Design review of a minibinder against arsenate reductase

The starting design was a helical minibinder of 75 residues, modelled with its second helix lying against arsenate reductase from Betaproteobacteria.

Target sequence: MIVLHGIPNCDTVKKAKNRLAGYGLEFEFRDFKKQRPSEAEICSWLEQVPLATLLNKRGTSWRKLDAETQQKVLSSTAEAVKLMSEMPSLIKRPVLECGGKVYAGFSEETYDGIFNRQAPCRQG

Starting design: MSEEARKKFRKRLRERKKEFRKRLREEVPKMSEEEIDNFADNAFDYLEDNMDKVGEKNFEAFMDKLIEEEFEEAQ

Predicted starting complex, target first:
Amino acid sequence: MIVLHGIPNCDTVKKAKNRLAGYGLEFEFRDFKKQRPSEAEICSWLEQVPLATLLNKRGTSWRKLDAETQQKVLSSTAEAVKLMSEMPSLIKRPVLECGGKVYAGFSEETYDGIFNRQAPCRQG
Amino acid sequence: MSEEARKKFRKRLRERKKEFRKRLREEVPKMSEEEIDNFADNAFDYLEDNMDKVGEKNFEAFMDKLIEEEFEEAQ
Repeated sequence: MIVLHGIPNCDTVKKAKNRLAGYGLEFEFRDFKKQRPSEAEICSWLEQVPLATLLNKRGTSWRKLDAETQQKVLSSTAEAVKLMSEMPSLIKRPVLECGGKVYAGFSEETYDGIFNRQAPCRQG
Repeated sequence: MSEEARKKFRKRLRERKKEFRKRLREEVPKMSEEEIDNFADNAFDYLEDNMDKVGEKNFEAFMDKLIEEEFEEAQ
């Protein structure tokens, strides 16, 4: 099963959805704003995606946090997981779960490499 | 705020996000299209969640500061 996590109004997330639909793939979409990811879910993603990649420190949501909160998160993965669950805008989106693998962010090249590297010639 | 007022506000935000992406392309040319999309998405998600705090009158100053910060990061 394919699960795509994100925020539906994001252009990046829309591009990912369109790319999956273009491959003819069914997927479940999880809206971060309607159903925040649990700490357990985020921990499972961190087994494959480094915290430095998953936590979007370049984004506005991070930059608007006070310095005390930022320092706490930077010094403790447990605190980072807790905050990302409470404020999923801090998570680099979309998060793709497919075949036991986890990917953060979207690019056509990355998605083509996952689903259709050269041509859609594989059996389903 | 009513659901219709929120929908209209979100529509205005989407239009402003398009303008913001254009400014990023022009003022921070080192950013890739993927970086621009990710950054603008996060910025406008923040604005949507914090619309009462920021205020629409402050959007220009808010966006100017974000672009300046990205220009500095690109140097």

On helix 2, the binder's D41 sat against target residues C10, D11 and T12, while its N42 and Y46 met the target stretch from G59 to K64. Helix 1 offered K17 and R21 to the target's D11, and acidic residues on helix 3 reached the target's R58 and R63. All structures and binding effects described here were predicted, not measured. Each variant was made from the best design so far, called the parent sequence, and compared with it.

The first variant combined E48F, at a helix 2 position with no consistent target contact, and L66F, where the helix 3 leucine rested on the target's T60. Following these edits, the binder was predicted to bind about as strongly as before, and neither was kept. F48 found no steady partner and F66 still lay against T60, so the added rings apparently offered little.

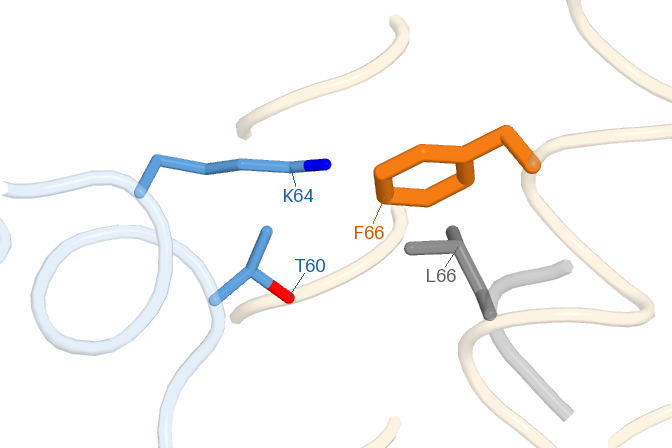
L66F near target T60 and K64, with the old binder laid onto the new pose, the old side chain gray, the new one orange and target residues blue. Only one of the repeated predictions is pictured each time, with dashes for its possible hydrogen bonds; the text goes by what most predictions agree on, which may be fewer bonds.

Y46Q replaced the helix 2 tyrosine that lay against the target's T60 and K64. With this edit, binding was expected to be far poorer. The variant could not be placed reliably on the target, leaving no contacts to interpret, though loss of the ring's broad surface was a plausible cause.

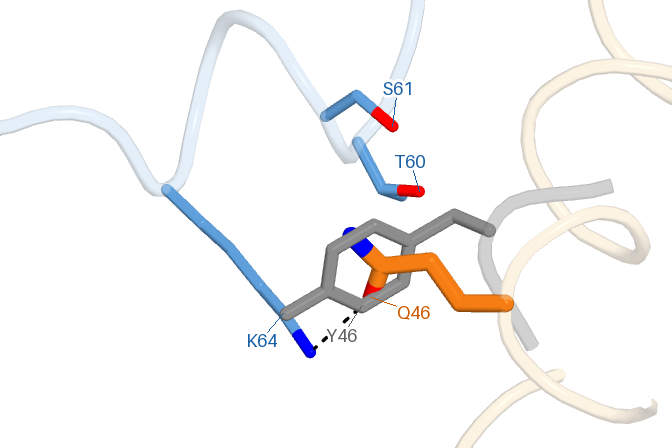
Y46Q with target residues T60, S61 and K64.

On helix 3, E69M changed a glutamate that formed a salt bridge with the target's R63. Relative to the parent sequence, the edit was predicted to be detrimental to binding. Methionine still touched R63, but nonpolar contact with an arginine probably did not repay the lost charge pair.

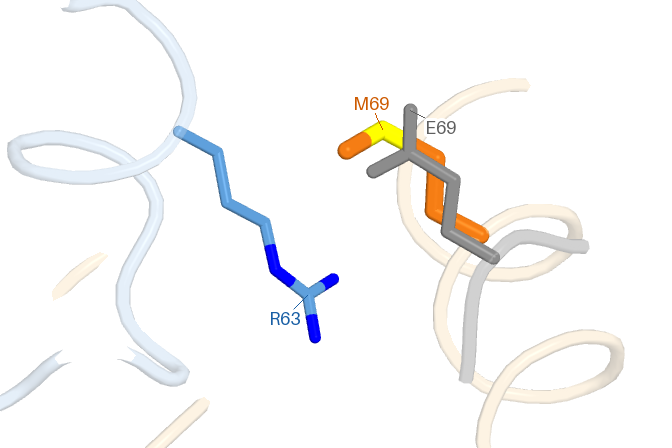
E69M beside the target's R63.

E34V altered a glutamate near the start of helix 2 that leaned on the target's S107. Computed binding stayed about level, and the edit was not carried forward. Valine made the same contact, suggesting that the charge mattered little here.

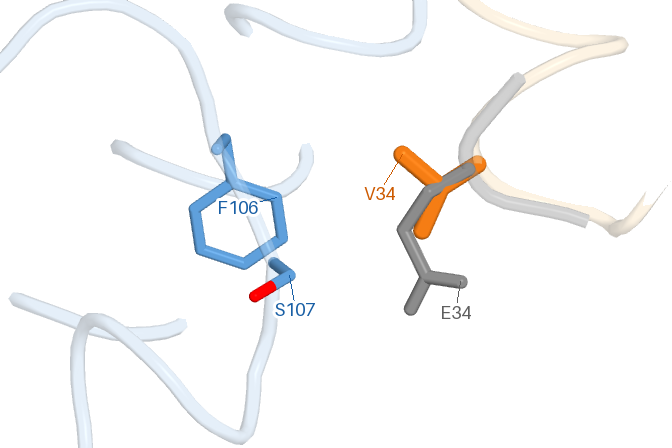
E34V with target residues F106 and S107.

R21L replaced a helix 1 arginine that was salt-bridged to the target's D11. Introducing it gave looser predicted binding. Leucine only grazed D11, and the likely cost was the loss of a long, positive side chain able to reach and pair with that carboxylate.

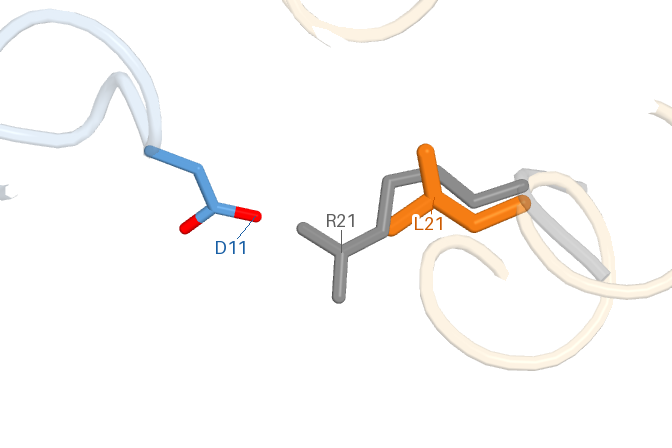
R21L beside the target's D11.

N42D and E73I came together. On helix 2, N42 touched the target's G59 and hydrogen-bonded to its S61 side chain and the backbone of its T60, S61 and S89. On helix 3, E73 only brushed the target's R63. Following these edits, the binder was predicted to bind more strongly, and this variant became the parent sequence. D42 stayed against G59 but now formed a hydrogen bond with the target's N56 and a salt bridge with its R93, while I73 hardly reached R63. The backbone of binder A43 also gained a hydrogen bond to T60. The new charge pair was a plausible source of the gain, but neither edit was tried alone.

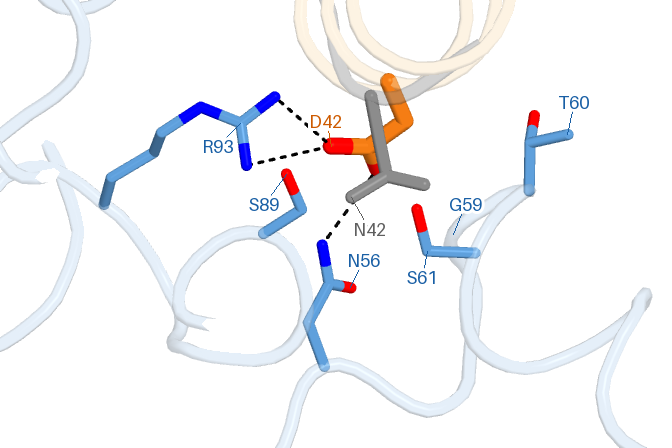
N42D among target residues N56, G59, T60, S61, S89 and R93.

E35D and N38D changed two helix 2 residues, the first salt-bridged to the target's R58 and the second hydrogen-bonded to its T12. With both edits, binding was expected to be poorer. D35 kept its bridge, while D38 left T12 to pair with the target's K92. The binder also lost the hydrogen bonds from D42 to target N56 and from A43 to target T60, so helix 2 may have settled less favorably, although neither edit could be singled out.

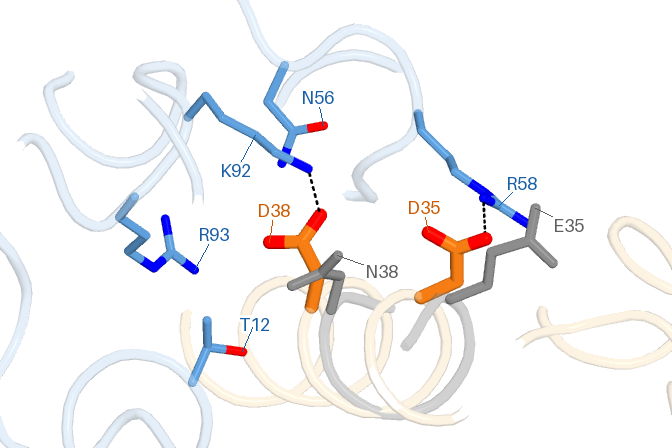
N38D and E35D with target residues T12, N56, R58, K92 and R93.

A43L enlarged the helix 2 alanine whose backbone hydrogen-bonded to the target's T60. The edit was predicted to be highly beneficial for binding, and it joined the parent sequence. Leucine made only the same backbone bond, so its own contacts did not explain the gain. Elsewhere, binder E69 gained a salt bridge to target K64 and binder E70 lost one to target R58, hinting that the larger side chain adjusted how the helices sat.

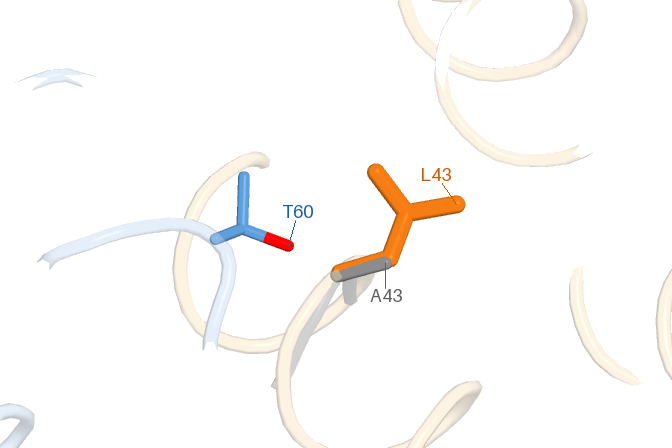
A43L beside the target's T60.

Y46D put an aspartate in place of the tyrosine, which now covered the target's T60, S61 and K64. Computed binding went down sharply. D46 formed a salt bridge with K64, but binder E69 lost its own bridge to that lysine and binder L43 lost its bond to T60. A short, charged group seemed a poor substitute for the ring.

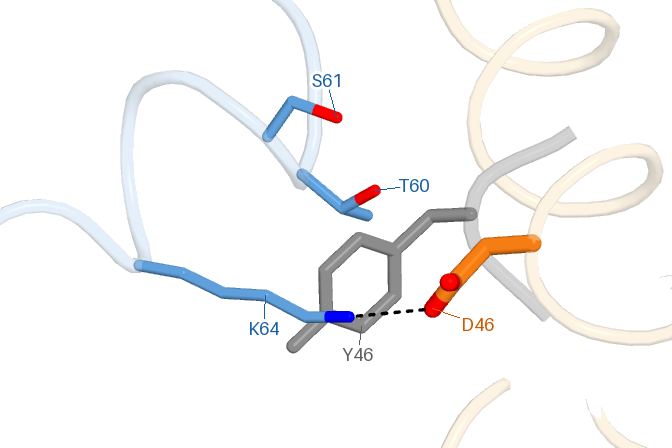
Y46D with target residues T60, S61 and K64.

N38L exchanged the asparagine hydrogen-bonded to the target's T12 for a nonpolar residue of similar size. Introducing it left predicted binding roughly steady, and the parent sequence was retained. Leucine rested against T12, perhaps making up through nonpolar contact for the missing hydrogen bond.

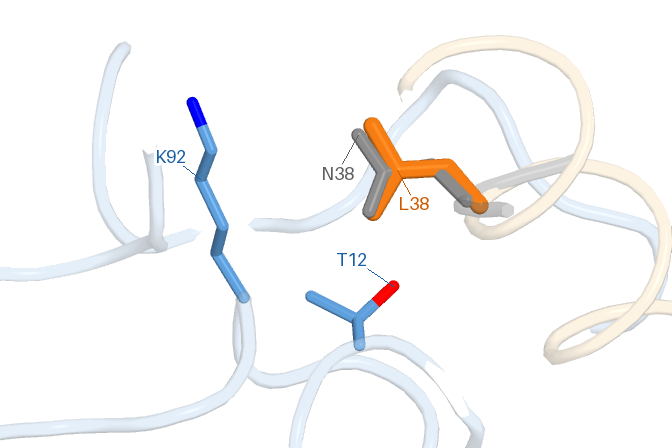
N38L with target residues T12 and K92.

D41K reversed a charge on helix 2. The aspartate nestled against the target's C10 and D11, hydrogen-bonding to the backbone of D11 and T12 and to the T12 side chain, while its own backbone bonded to the target's R93. Following this edit, the binder was predicted to bind far more weakly, and no dependable bound arrangement emerged. Carboxylates suit the exposed backbone amides at the start of a helix, and that fit probably outweighed any repulsion from the target's D11. Lysine cannot accept those hydrogen bonds.

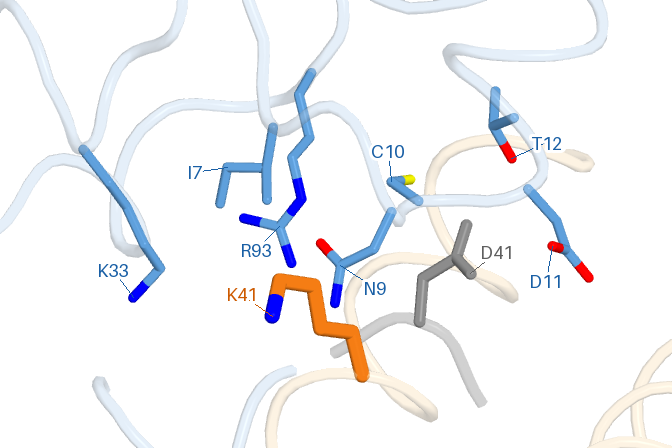
D41K among target residues I7, N9, C10, D11, T12, K33 and R93.

Y46Q was tried on the updated parent sequence, where the tyrosine contacted the target's T60, S61 and K64. With this edit, binding was expected to be much poorer. Of those partners, glutamine kept only T60, supporting the idea that a flexible amide could not cover this patch as the ring did.

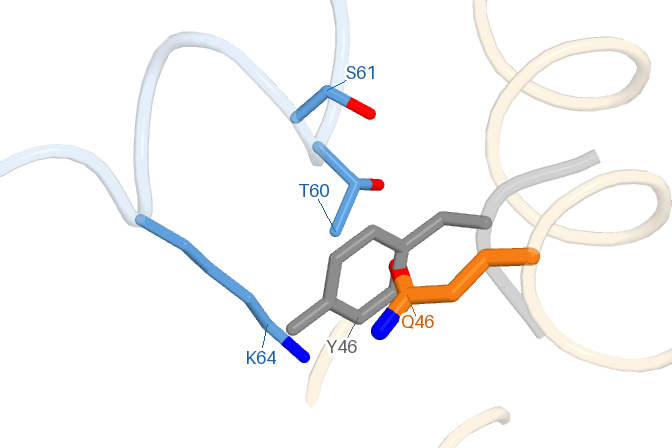
Y46Q near the target's T60, S61 and K64.

D42Y replaced the aspartate that touched the target's G59, hydrogen-bonded to its N56 and paired with its R93. Relative to the parent sequence, this was predicted to be severely detrimental. Tyrosine pressed against the same residues and bonded to the R93 backbone, while binder D45 took up a salt bridge with R93. Even so, the site appeared to prefer a small polar side chain to a bulky ring.

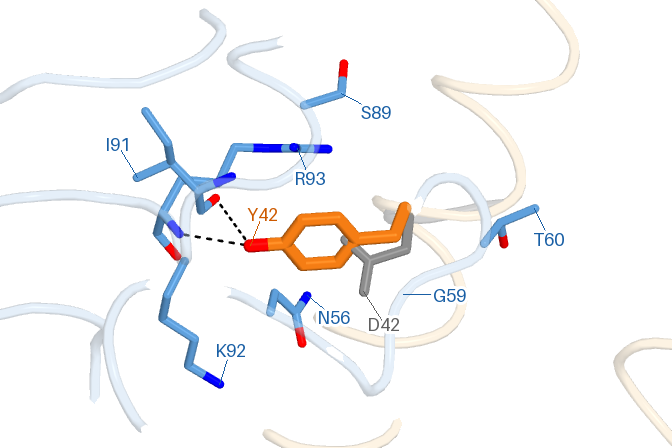
D42Y among target residues N56, G59, T60, S89, I91, K92 and R93.

Y46Q was then paired with E70F. The tyrosine lay over the target's T60, S61 and K64, and the helix 3 glutamate hydrogen-bonded to T60 and formed a salt bridge with the target's R63. Computed binding fell steeply, and the binder's placement was too uncertain to assign contacts. Y46Q alone had already produced a large predicted loss, so this said little about E70F.

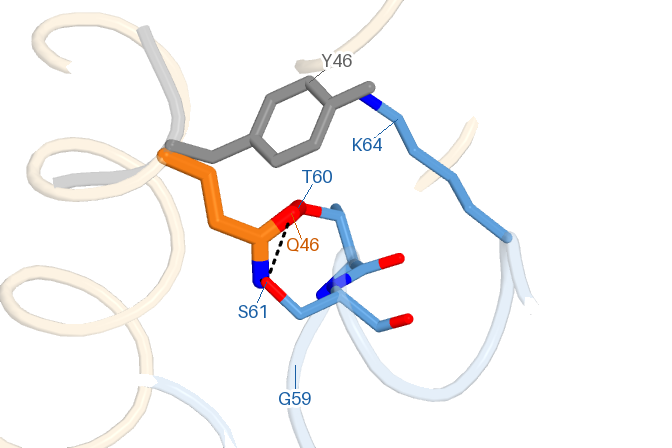
Y46Q with target residues G59, T60, S61 and K64.

E70Y changed only that glutamate, the partner of the target's T60 and R63. Introducing it gave looser modelled binding. Tyrosine lay against both residues without the hydrogen bond or salt bridge, and binder I73 lost its contact with R63. The carboxylate's polar interactions were probably worth more here than extra surface.

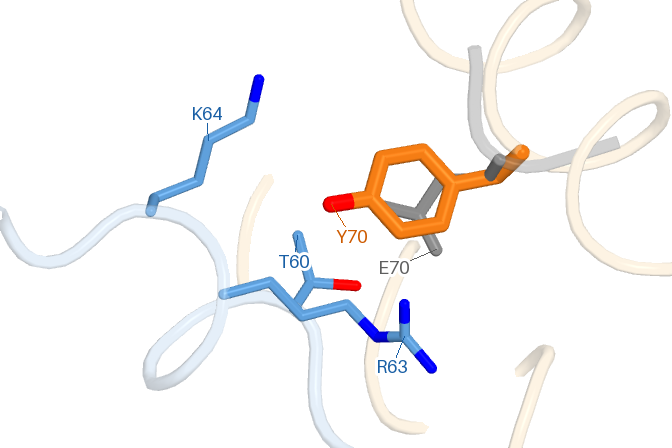
E70Y with target residues T60, R63 and K64.

L66V shortened a helix 3 leucine that by now only skimmed the target's K64. Following this edit, the binder was predicted to bind more strongly, and the variant became the parent sequence. Valine made only glancing contact with the target's T60 and K64, and binder L43 lost its backbone bond to T60. These contacts did not account for the improvement.

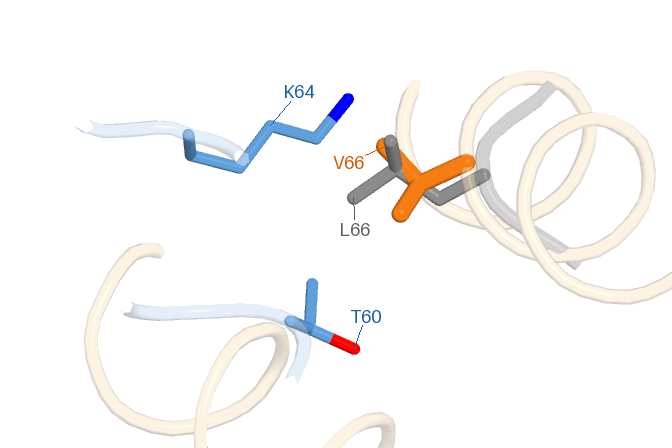
L66V near the target's T60 and K64.

N38Y placed a ring where asparagine hydrogen-bonded to the target's T12. With this edit, binding was expected to be comparable, and it was not kept. Tyrosine lay against the target's T12 and K92 and bonded to the backbone of its F106. As with leucine, the new contacts seemed only to offset the one given up.

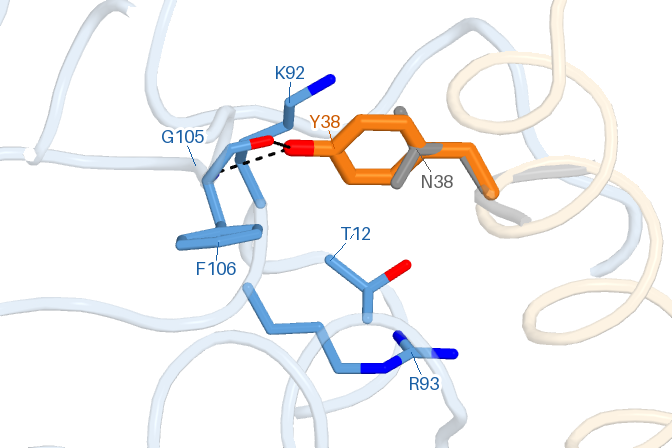
N38Y among target residues T12, K92, R93, G105 and F106.

D42K reversed the charge of the aspartate that engaged the target's N56, G59 and R93. Relative to the parent sequence, the edit was predicted to be very harmful to binding. The complex could not be modelled with confidence, but a longer, positive side chain would plausibly be crowded here and repelled by R93.

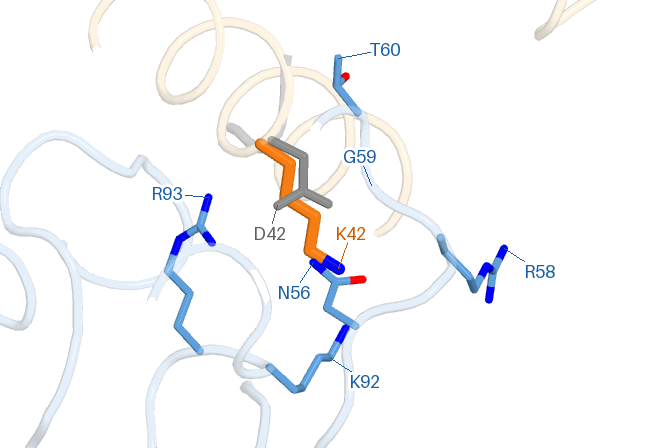
D42K laid onto the earlier design's pose, with target residues N56, R58, G59, T60, K92 and R93.

The best design overall carried N42D, A43L, L66V and E73I. It was predicted to bind far better than the starting design, and its interface was modelled with confidence.

Final design: MSEEARKKFRKRLRERKKEFRKRLREEVPKMSEEEIDNFADDLFDYLEDNMDKVGEKNFEAFMDKVIEEEFEIAQ

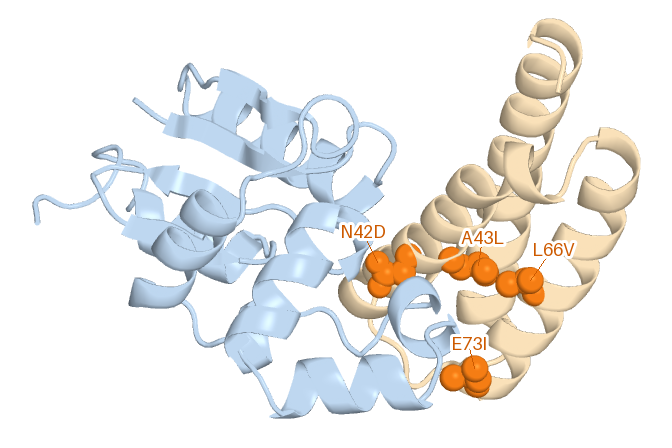
The whole final complex, with the target pale blue, the binder pale orange and the side chains that differ from the start as orange spheres.

Against this target, the predictions favored an interface carried by binder positions 41, 42 and 46 on helix 2. They favored aspartate at 41 to meet the backbone of the target's D11 and T12, aspartate at 42 to engage its N56 and R93, and tyrosine at 46 to cover its T60 and K64. Lysine at 41 or 42, tyrosine at 42, and glutamine or aspartate at 46 all brought large predicted losses.

Around that center, the predictions favored complementary charges: binder R21 facing target D11, and binder E69 and E70 facing target K64 and R63. Trading these for hydrophobic or aromatic side chains weakened modelled binding. Binder D45 and D49 paired with target K33 but were never edited. Leucine at binder position 43 and valine at 66 were preferred despite little side-chain contact with the target, while the contribution of I73 remained unresolved. Binder position 34 tolerated valine and position 38 tolerated leucine or tyrosine, but the predictions weighed against placing aspartates at 35 and 38 together.